# Replacements in a nanobody against a lamin tail domain-containing protein

The target is a lamin tail domain-containing protein from Bacillales, possibly a single domain of it.

Target sequence: MAVLSSGPIENNPVNGVRPTQQLLIKLINTSSTDASSVLIQGYFLNGTRTLYVLELVNLAPNQVATRNYFANLNGYEFVFETMGAGADETQISLWGRNAAGQFVTAQRLVAEENLGAG

Starting nanobody, numbered sequentially rather than by an antibody scheme: QWQLVESGGGLVQAGGSLRLSCTASGFTLSINVIAWYRQTAGNEREWVAFIASDGLTGYAKSVKGRFTISRDNAKNTVYLQMNSLKPEDTAVYYCATAESPDAGDPIIHWGQGTPVTVSS

A model of the two together, with the target as the first chain:
């Protein structure tokens, strides 16, 4: 099981409008044989860290999935728990969209070693 | 009016066990991901475990092997069996679920919490 995090994402208004209005998340399981599952946790960041997205996505071998989430928030963070035999072959990217539907940010998540508090 | 009600918290000695319950009303638990979170004084809520609509489960590293999440669809209830409890498991435990992630604003429903105290 691996934990992938976007880290905290800045989205306070610029000229009265938050740059990102929606977040598109792209997931792919590149294993040809093993399934994986991804628990998606989205947090609103406004002085505290408040859960606002909780969804599980199952990915068959070679499967691609897309999710869209509300992101018109001053800040946010997405955390992904990848599990199953295909977990290490599952890739995730985040794409911010503005009010006009144009992509304004892109972030590919890579495994981050977080071996407990040590 | 979706509601979640936790129960089963209390005081227990280290090494002991407790079973928490999360009962839903106003919706059917089997169609949602249900997760347990816990909060210690002065800290943010941390994820503990989930159970998915298809029965898949997952656990935070700190509780894996000691805690087991399960579901009884007939009672519309999710359980968290907590074994080998440690003082650091002391927290208020909350269950949570999301109402429809499709379009519009996502809505997370929380229970009121059930306090667990593990004494050394």
């Amino acid at each position: 099981m691996a934990v992938l995090s976007s880290g905290p994402i800045e989205n306070n208004p610029v000229n009265g409008v938050r740059p990102t209005q929606q977040l598109l998340i792209k997931l792919i399981n590149t294993s040809s044989t093993d399934a994986s599952s991804v628990l998606i946790q989205g947090y609103f960041l406004n002085g505290t860290r408040t859960l606002y997205v909780l969804e599980l996505v199952n990915l068959a071998p070679n499967q691609v999935a897309t999710r869209n989430y509300f992101a018109n928030l001053n800040g946010y963070e997405f955390v992904f728990e990848t599990m199953g035999a295909g977990a290490d072959e599952t890739q995730i990217s985040l794409w911010g969209r503005n009010a006009a539907g144009q992509f304004v940010t892109a972030q590919r998540l890579v495994a981050e070693e977080n071996l407990g508090a040590g | 009016q979706w509601q979640l009600v936790e129960s089963g918290g209390g005081l227990v000695q280290a090494g002991g066990s407790l079973r928490l319950s999360c009962t839903a009303s106003g919706f059917t638990l089997s169609i949602n991901v249900i997760a347990w979170y816990r909060q210690t004084a002065g800290n943010e809520r941390e994820w503990v475990a989930f159970i998915a609509s298809d029965g898949l489960t997952g656990y935070a590293k700190s509780v894996k092997g000691r805690f087991t999440i399960s579901r009884d669809n007939a009672k519309n209830t999710v359980y968290l069996q907590m074994n080998s409890l440690k003082p650091e498991d002391t927290a208020v435990y909350y269950c949570a679920t999301a109402e429809s992630p499709d379009a519009g604003d996502p809505i997370i429903h929380w229970g009121q919490g059930t306090p667990v105290t593990v004494s050394s």

Every structure here, and every gain, loss or lack of change, is a computational estimate rather than a measurement.

## What do D54S, P101I and I108V do?

Together they are predicted to impair binding severely, so the starting design remains the template, the best design so far. In it, the nanobody's Asp54 hydrogen-bonds to target Asn58, its Ile108 rests against target Leu51, Tyr52 and Val53, and its Pro101 has no stable partner. Shortening two contacting side chains may be costly, but the variant cannot be placed reliably enough to tell.

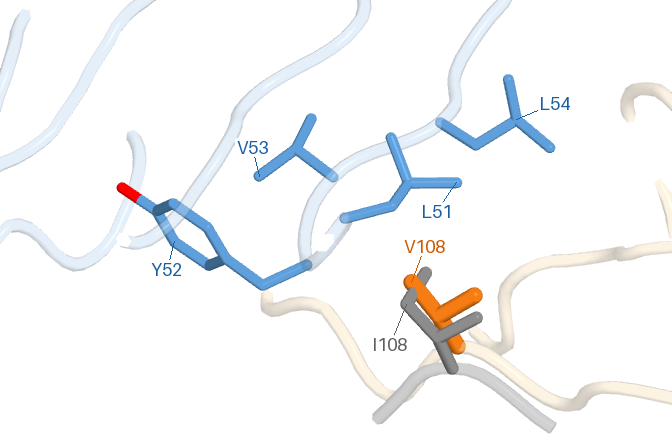
I108V beside target Leu51, Tyr52 and Val53, with the old side chain gray, the new one orange and target residues blue. Throughout, dashed lines are the polar contacts of just the one model drawn; some don't hold up in repeat predictions, and the text doesn't count them.

## How do D105R and P106I fare?

Predicted binding is greatly improved, and this variant becomes the template. In the nanobody's CDR3 loop, Asp105 lay against target Phe70, whereas Arg105 finds no lasting contact. Position 106 trades target Tyr52 and Phe70 for Val53 and Tyr69. Isoleucine may suit that hydrophobic patch while freeing the backbone from proline's ring, though neither replacement is tested alone.

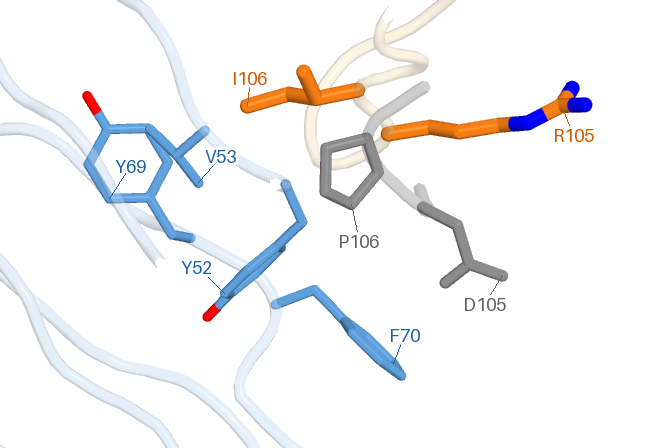
P106I and D105R with target Tyr52, Val53, Tyr69 and Phe70.

## What follows from V33Y, F50Y and A98P?

The variant is far inferior by the score and is dropped. The template's Val33 and Ala98 meet target Leu54, while its Phe50 covers target Leu39, Leu56 and Met83. No trustworthy complex emerges afterward, so crowding by tyrosine or backbone strain from proline is only a guess.

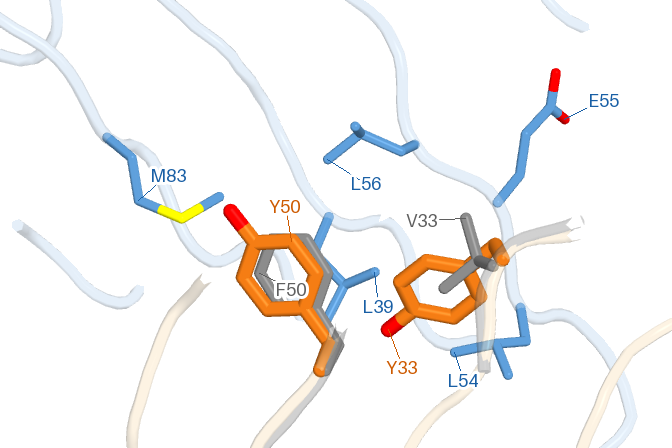
F50Y and V33Y laid onto the template's pose, near target Leu39, Leu54, Leu56 and Met83.

## Do F50Y, D54K and T57S change binding?

They are expected to hurt badly, and the template stays. Tyr50 keeps phenylalanine's partners, and Ser57 grazes target Met83 as threonine did. Lys54 loses aspartate's faint contact with target Asn58. Such small differences do not explain the drop, although the charge reversal might contribute.

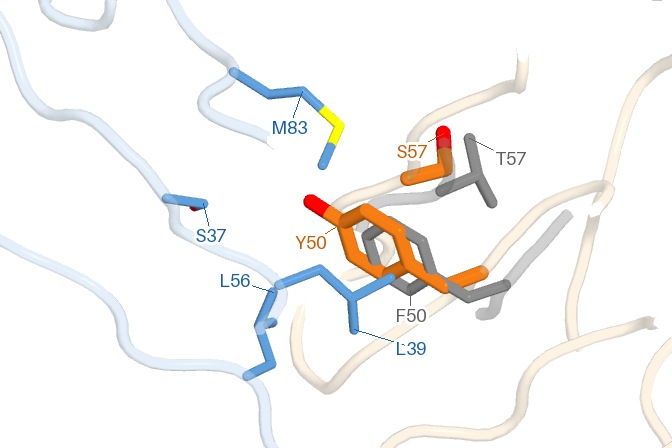
F50Y and T57S with target Ser37, Leu39, Leu56 and Met83.

## What happens with D54Q and I108A?

The pair is predicted to be strongly deleterious and is not kept. The nanobody shifts: Gln54 hydrogen-bonds to target Thr50, and Ala108 only brushes target Leu39 where isoleucine covered Leu51 through Val53. The nanobody's Ile106 also loses its partners. Alanine may be too small to anchor the loop.

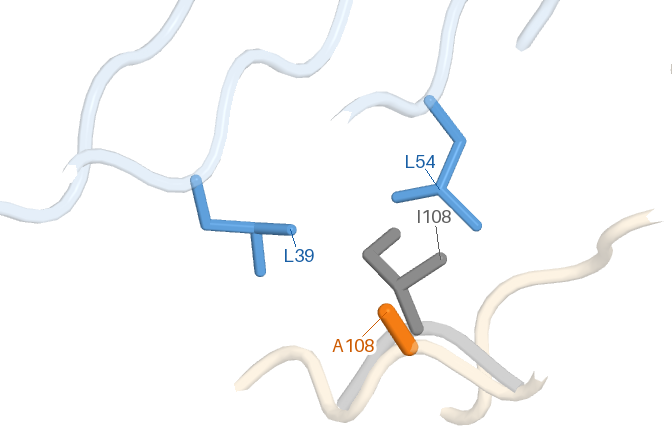
I108A near target Leu39 and Leu54, with the old binder laid onto the new pose.

## Where do T97I, G104L and I106V lead?

Predicted binding is sharply reduced, leaving the template in place. Its Thr97 and Gly104 lightly touch target Leu54 and Phe70, respectively, and its Ile106 meets target Val53 and Tyr69. The variant has no dependable placement; perhaps the loop needs glycine's flexibility or lacks room for larger residues.

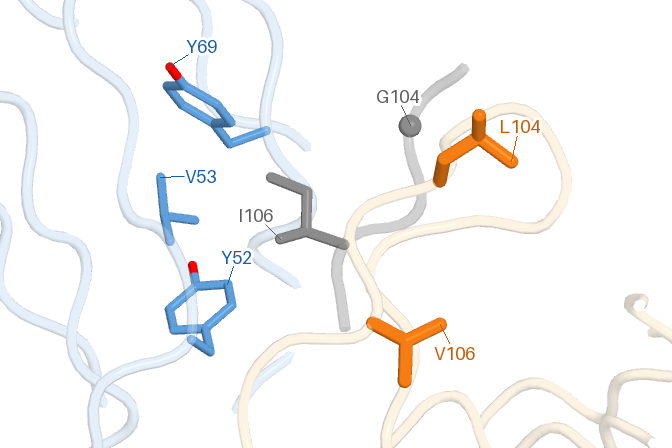
I106V and G104L with target Tyr52, Val53 and Tyr69.

## What is the effect of V33L, L56T and A103D?

They are predicted to improve binding and are all carried forward. In CDR1, Leu33 reaches target Leu54 and Leu56, where valine reached only Leu54, although the nanobody's Ala35 loses its contact there. Thr56 still sits against target Leu56, and position 103 remains unengaged. Leucine's longer reach over a hydrophobic strand is a plausible cause, but it is not isolated.

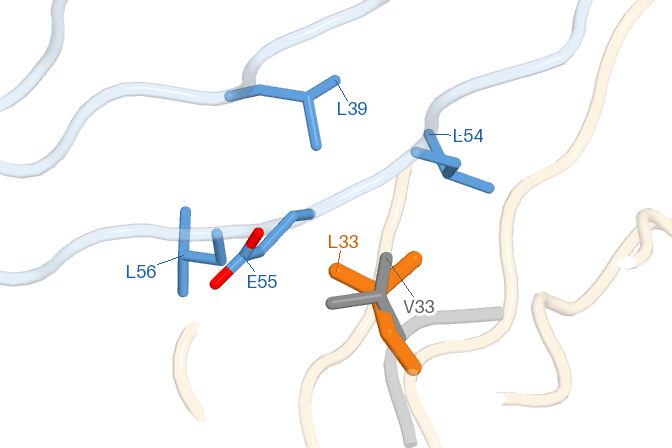
V33L with target Leu39, Leu54, Glu55 and Leu56.

## Do I31S, N32H and A98S make a difference?

Predicted binding is essentially unchanged, so the template stands. Nanobody positions 31 and 32 make no persistent contact before or after. Ser98 turns alanine's glancing touch on target Leu54 into a hydrogen bond with its backbone, which may only repay the cost of taking the hydroxyl out of water.

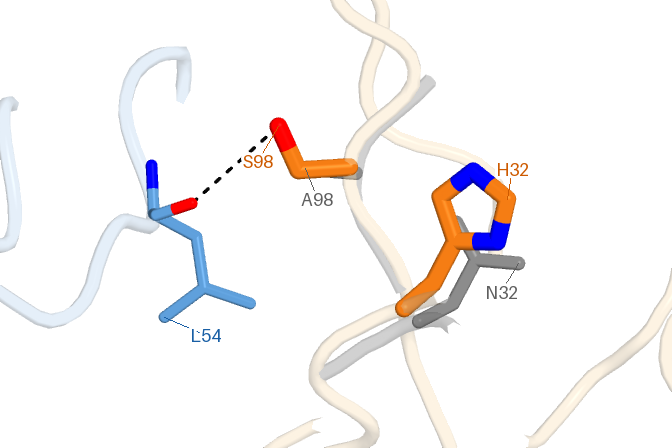
A98S and N32H with target Leu54.

## How do A52N, A98S and P101I fare?

This set is predicted to be beneficial and becomes the template. Asn52 settles against target Leu56, which alanine only skimmed. Ser98 again bonds to the backbone of target Leu54 and now also presses against that residue, while Ile101, like proline, has no regular partner.

Nearby, the backbone of Asp103 bonds to target Gln22, and that of Gly104 to the backbone of target Phe70, though framework Trp47 loses target Gln41. CDR3 may be better seated overall. Since A98S also appeared in a neutral variant, it cannot simply take the credit.

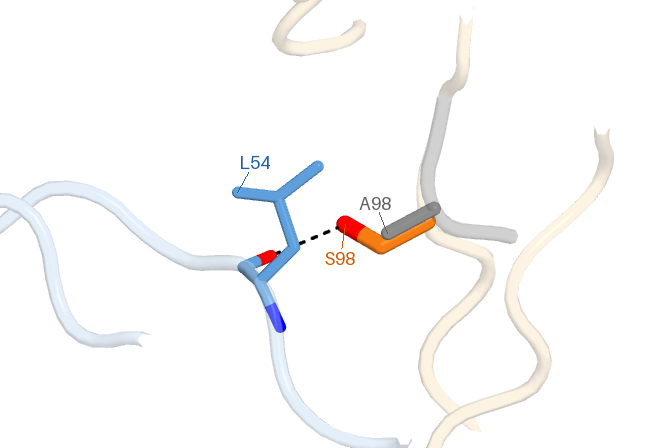
A98S beside target Leu54.

## What do N52Y and R105D do?

They are predicted to impair binding greatly and are discarded. Tyr52 keeps asparagine's contact with target Leu56. Arg105 lies against target Phe70 in this template, but Asp105 does not, and the bond from Asp103 to target Gln22 disappears. A second carboxylate so close to Asp103 might unsettle the loop, though tyrosine's bulk could also matter.

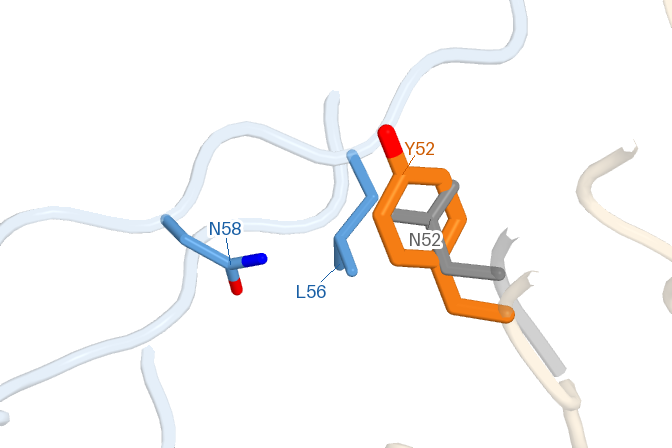
N52Y with target Leu56 and Asn58.

## What comes of N52D, R105Y and I106N?

The combination is predicted to be neutral and is not adopted. Asp52 adds a hydrogen bond to target Asn58, and Tyr105 meets target Tyr52 as well as Phe70. Asn106 keeps target Val53 and gives up Tyr69, while bonding to target Glu55 and the backbones of Tyr52 and Leu54. The nanobody's Asp54 and Asp103 lose their hydrogen bonds, so gains and losses may cancel.

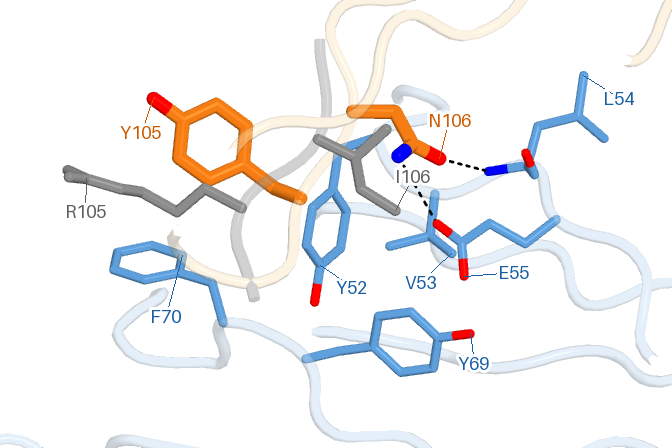
I106N and R105Y with target Tyr52 through Glu55, Tyr69 and Phe70.

## Do F50Y, A96L and I108L change binding?

The variant is about level by the score, and the template is retained. Leu96 sits more fully on target Leu54 than alanine did, but Leu108 misses target Val53, and Thr56 loses target Leu56. Tyr50 preserves phenylalanine's contacts and seems tolerable here, which cautions against blaming it alone for earlier losses.

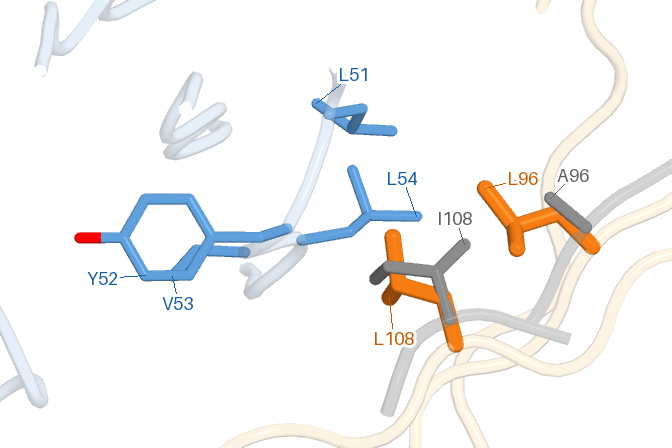
I108L and A96L with target Leu51 through Leu54.

## What happens with R105D and I106P?

Restoring these starting residues is expected to hurt substantially, so neither is kept. Asp105 still touches target Phe70, but Pro106 merely grazes target Tyr52, where isoleucine covered Val53, Glu55 and Tyr69. The nanobody's Ser98 and Asp103 lose their hydrogen bonds too, suggesting that this pair influences how the whole loop sits.

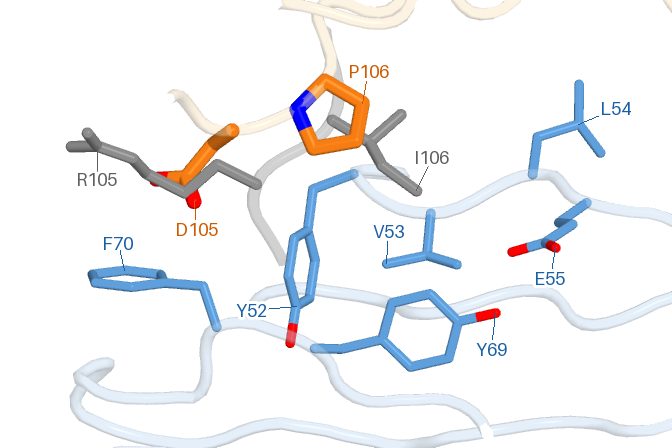
I106P and R105D with target Tyr52, Val53, Glu55, Tyr69 and Phe70.

## What is the effect of T56Q and A96I?

Predicted binding stays about the same, as does the template. Gln56 exchanges threonine's contact with target Leu56 for hydrogen bonds to target Ser37 and Asn58, while Asp54 loses its own bond to that asparagine. Ile96 makes fuller contact with target Leu54, but extra bulk here again comes with no net gain.

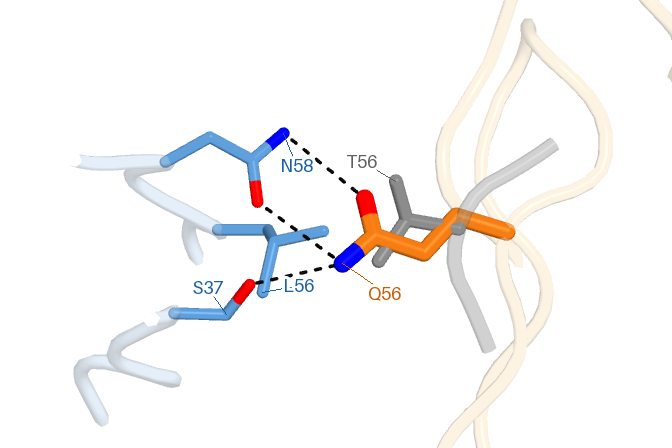
T56Q with target Ser37, Leu56 and Asn58.

## Where do F50R, G104T and R105W lead?

They are predicted to be highly deleterious and are set aside. The template's Phe50 occupies a hydrophobic patch, and its Gly104 and Arg105 engage target Phe70. Burying a charge or restricting the glycine backbone could be costly, but the variant's placement is too uncertain to show either.

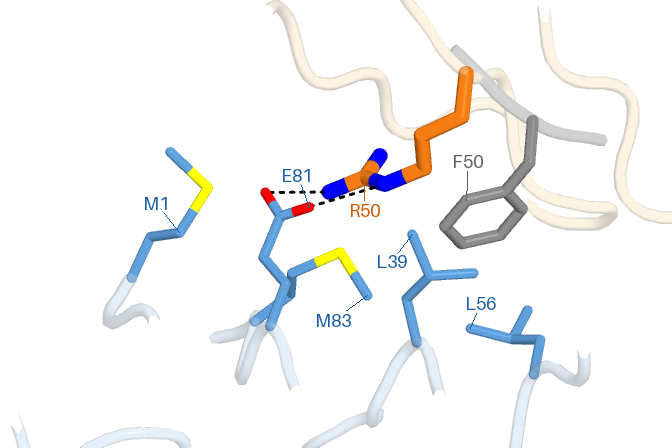
F50R with target Leu39, Leu56, Glu81 and Met83.

## How do R105F, I106G and I108V fare?

They are predicted to be neutral, and the template holds. Phe105 extends beyond arginine's partner, target Phe70, to target Phe44 and Tyr52. Gly106 swaps side-chain packing for a backbone bond to target Tyr52, Val108 loses target Val53, and Ser98 lets go of target Leu54. The broader aromatic contact may offset these losses.

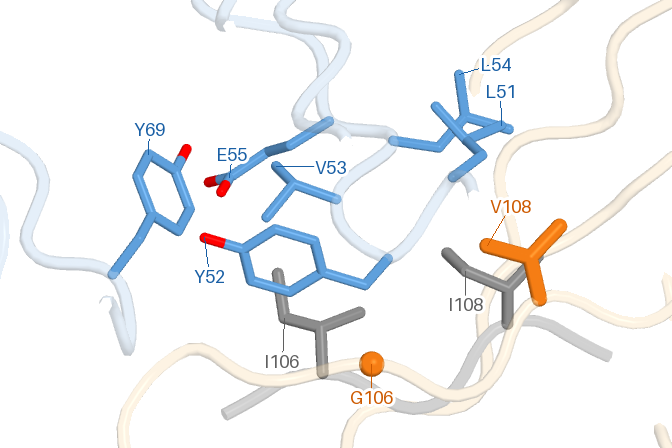
I108V and I106G with target Leu51 through Glu55 and Tyr69.

## What does this target want from a binder?

The best design carries V33L, A52N, L56T, A98S, P101I, A103D, D105R and P106I. It is far superior to the start by the score, and its interface is modelled with confidence.

Final sequence: QWQLVESGGGLVQAGGSLRLSCTASGFTLSINLIAWYRQTAGNEREWVAFINSDGTTGYAKSVKGRFTISRDNAKNTVYLQMNSLKPEDTAVYYCATSESIDDGRIIIHWGQGTPVTVSS

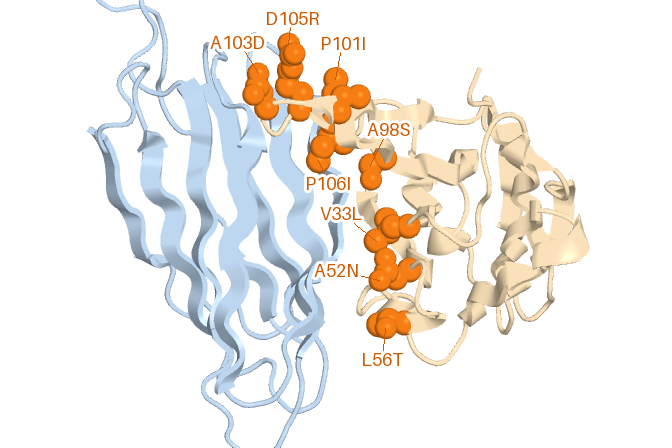
The final complex, with the target pale blue, the binder pale orange and side chains that differ from the start as orange spheres.

The predictions favor hydrophobic cover for the target strand from Leu51 to Leu56, supplied by the nanobody's Leu33, Tyr37, Phe50, Ile106, Ile108 and Trp110, with Trp47 and Phe50 over target Leu39. Polar contacts accompany this core: Tyr37 to target Gln41, Glu44 to target Arg49, Asp54 to target Asn58 and Ser100 to target Glu55. CDR3 adds hydrogen bonds involving backbone atoms, from positions 98, 103 and 104 to target Leu54, Gln22 and Phe70.

On the nanobody, they favor an aromatic ring at 50, glycine at 104 and a branched hydrophobic residue at 108. Arg105 with Ile106 does well, as does an aromatic 105 with asparagine or glycine at 106. They disfavor variants that carry Asp105, with or without Pro106, introduce Arg50 or Ala108, or replace Asp54 or Gly104, although each of these changes is seen only alongside others. Extra hydrogen bonds do not reliably improve predicted binding, particularly when existing ones are lost in exchange.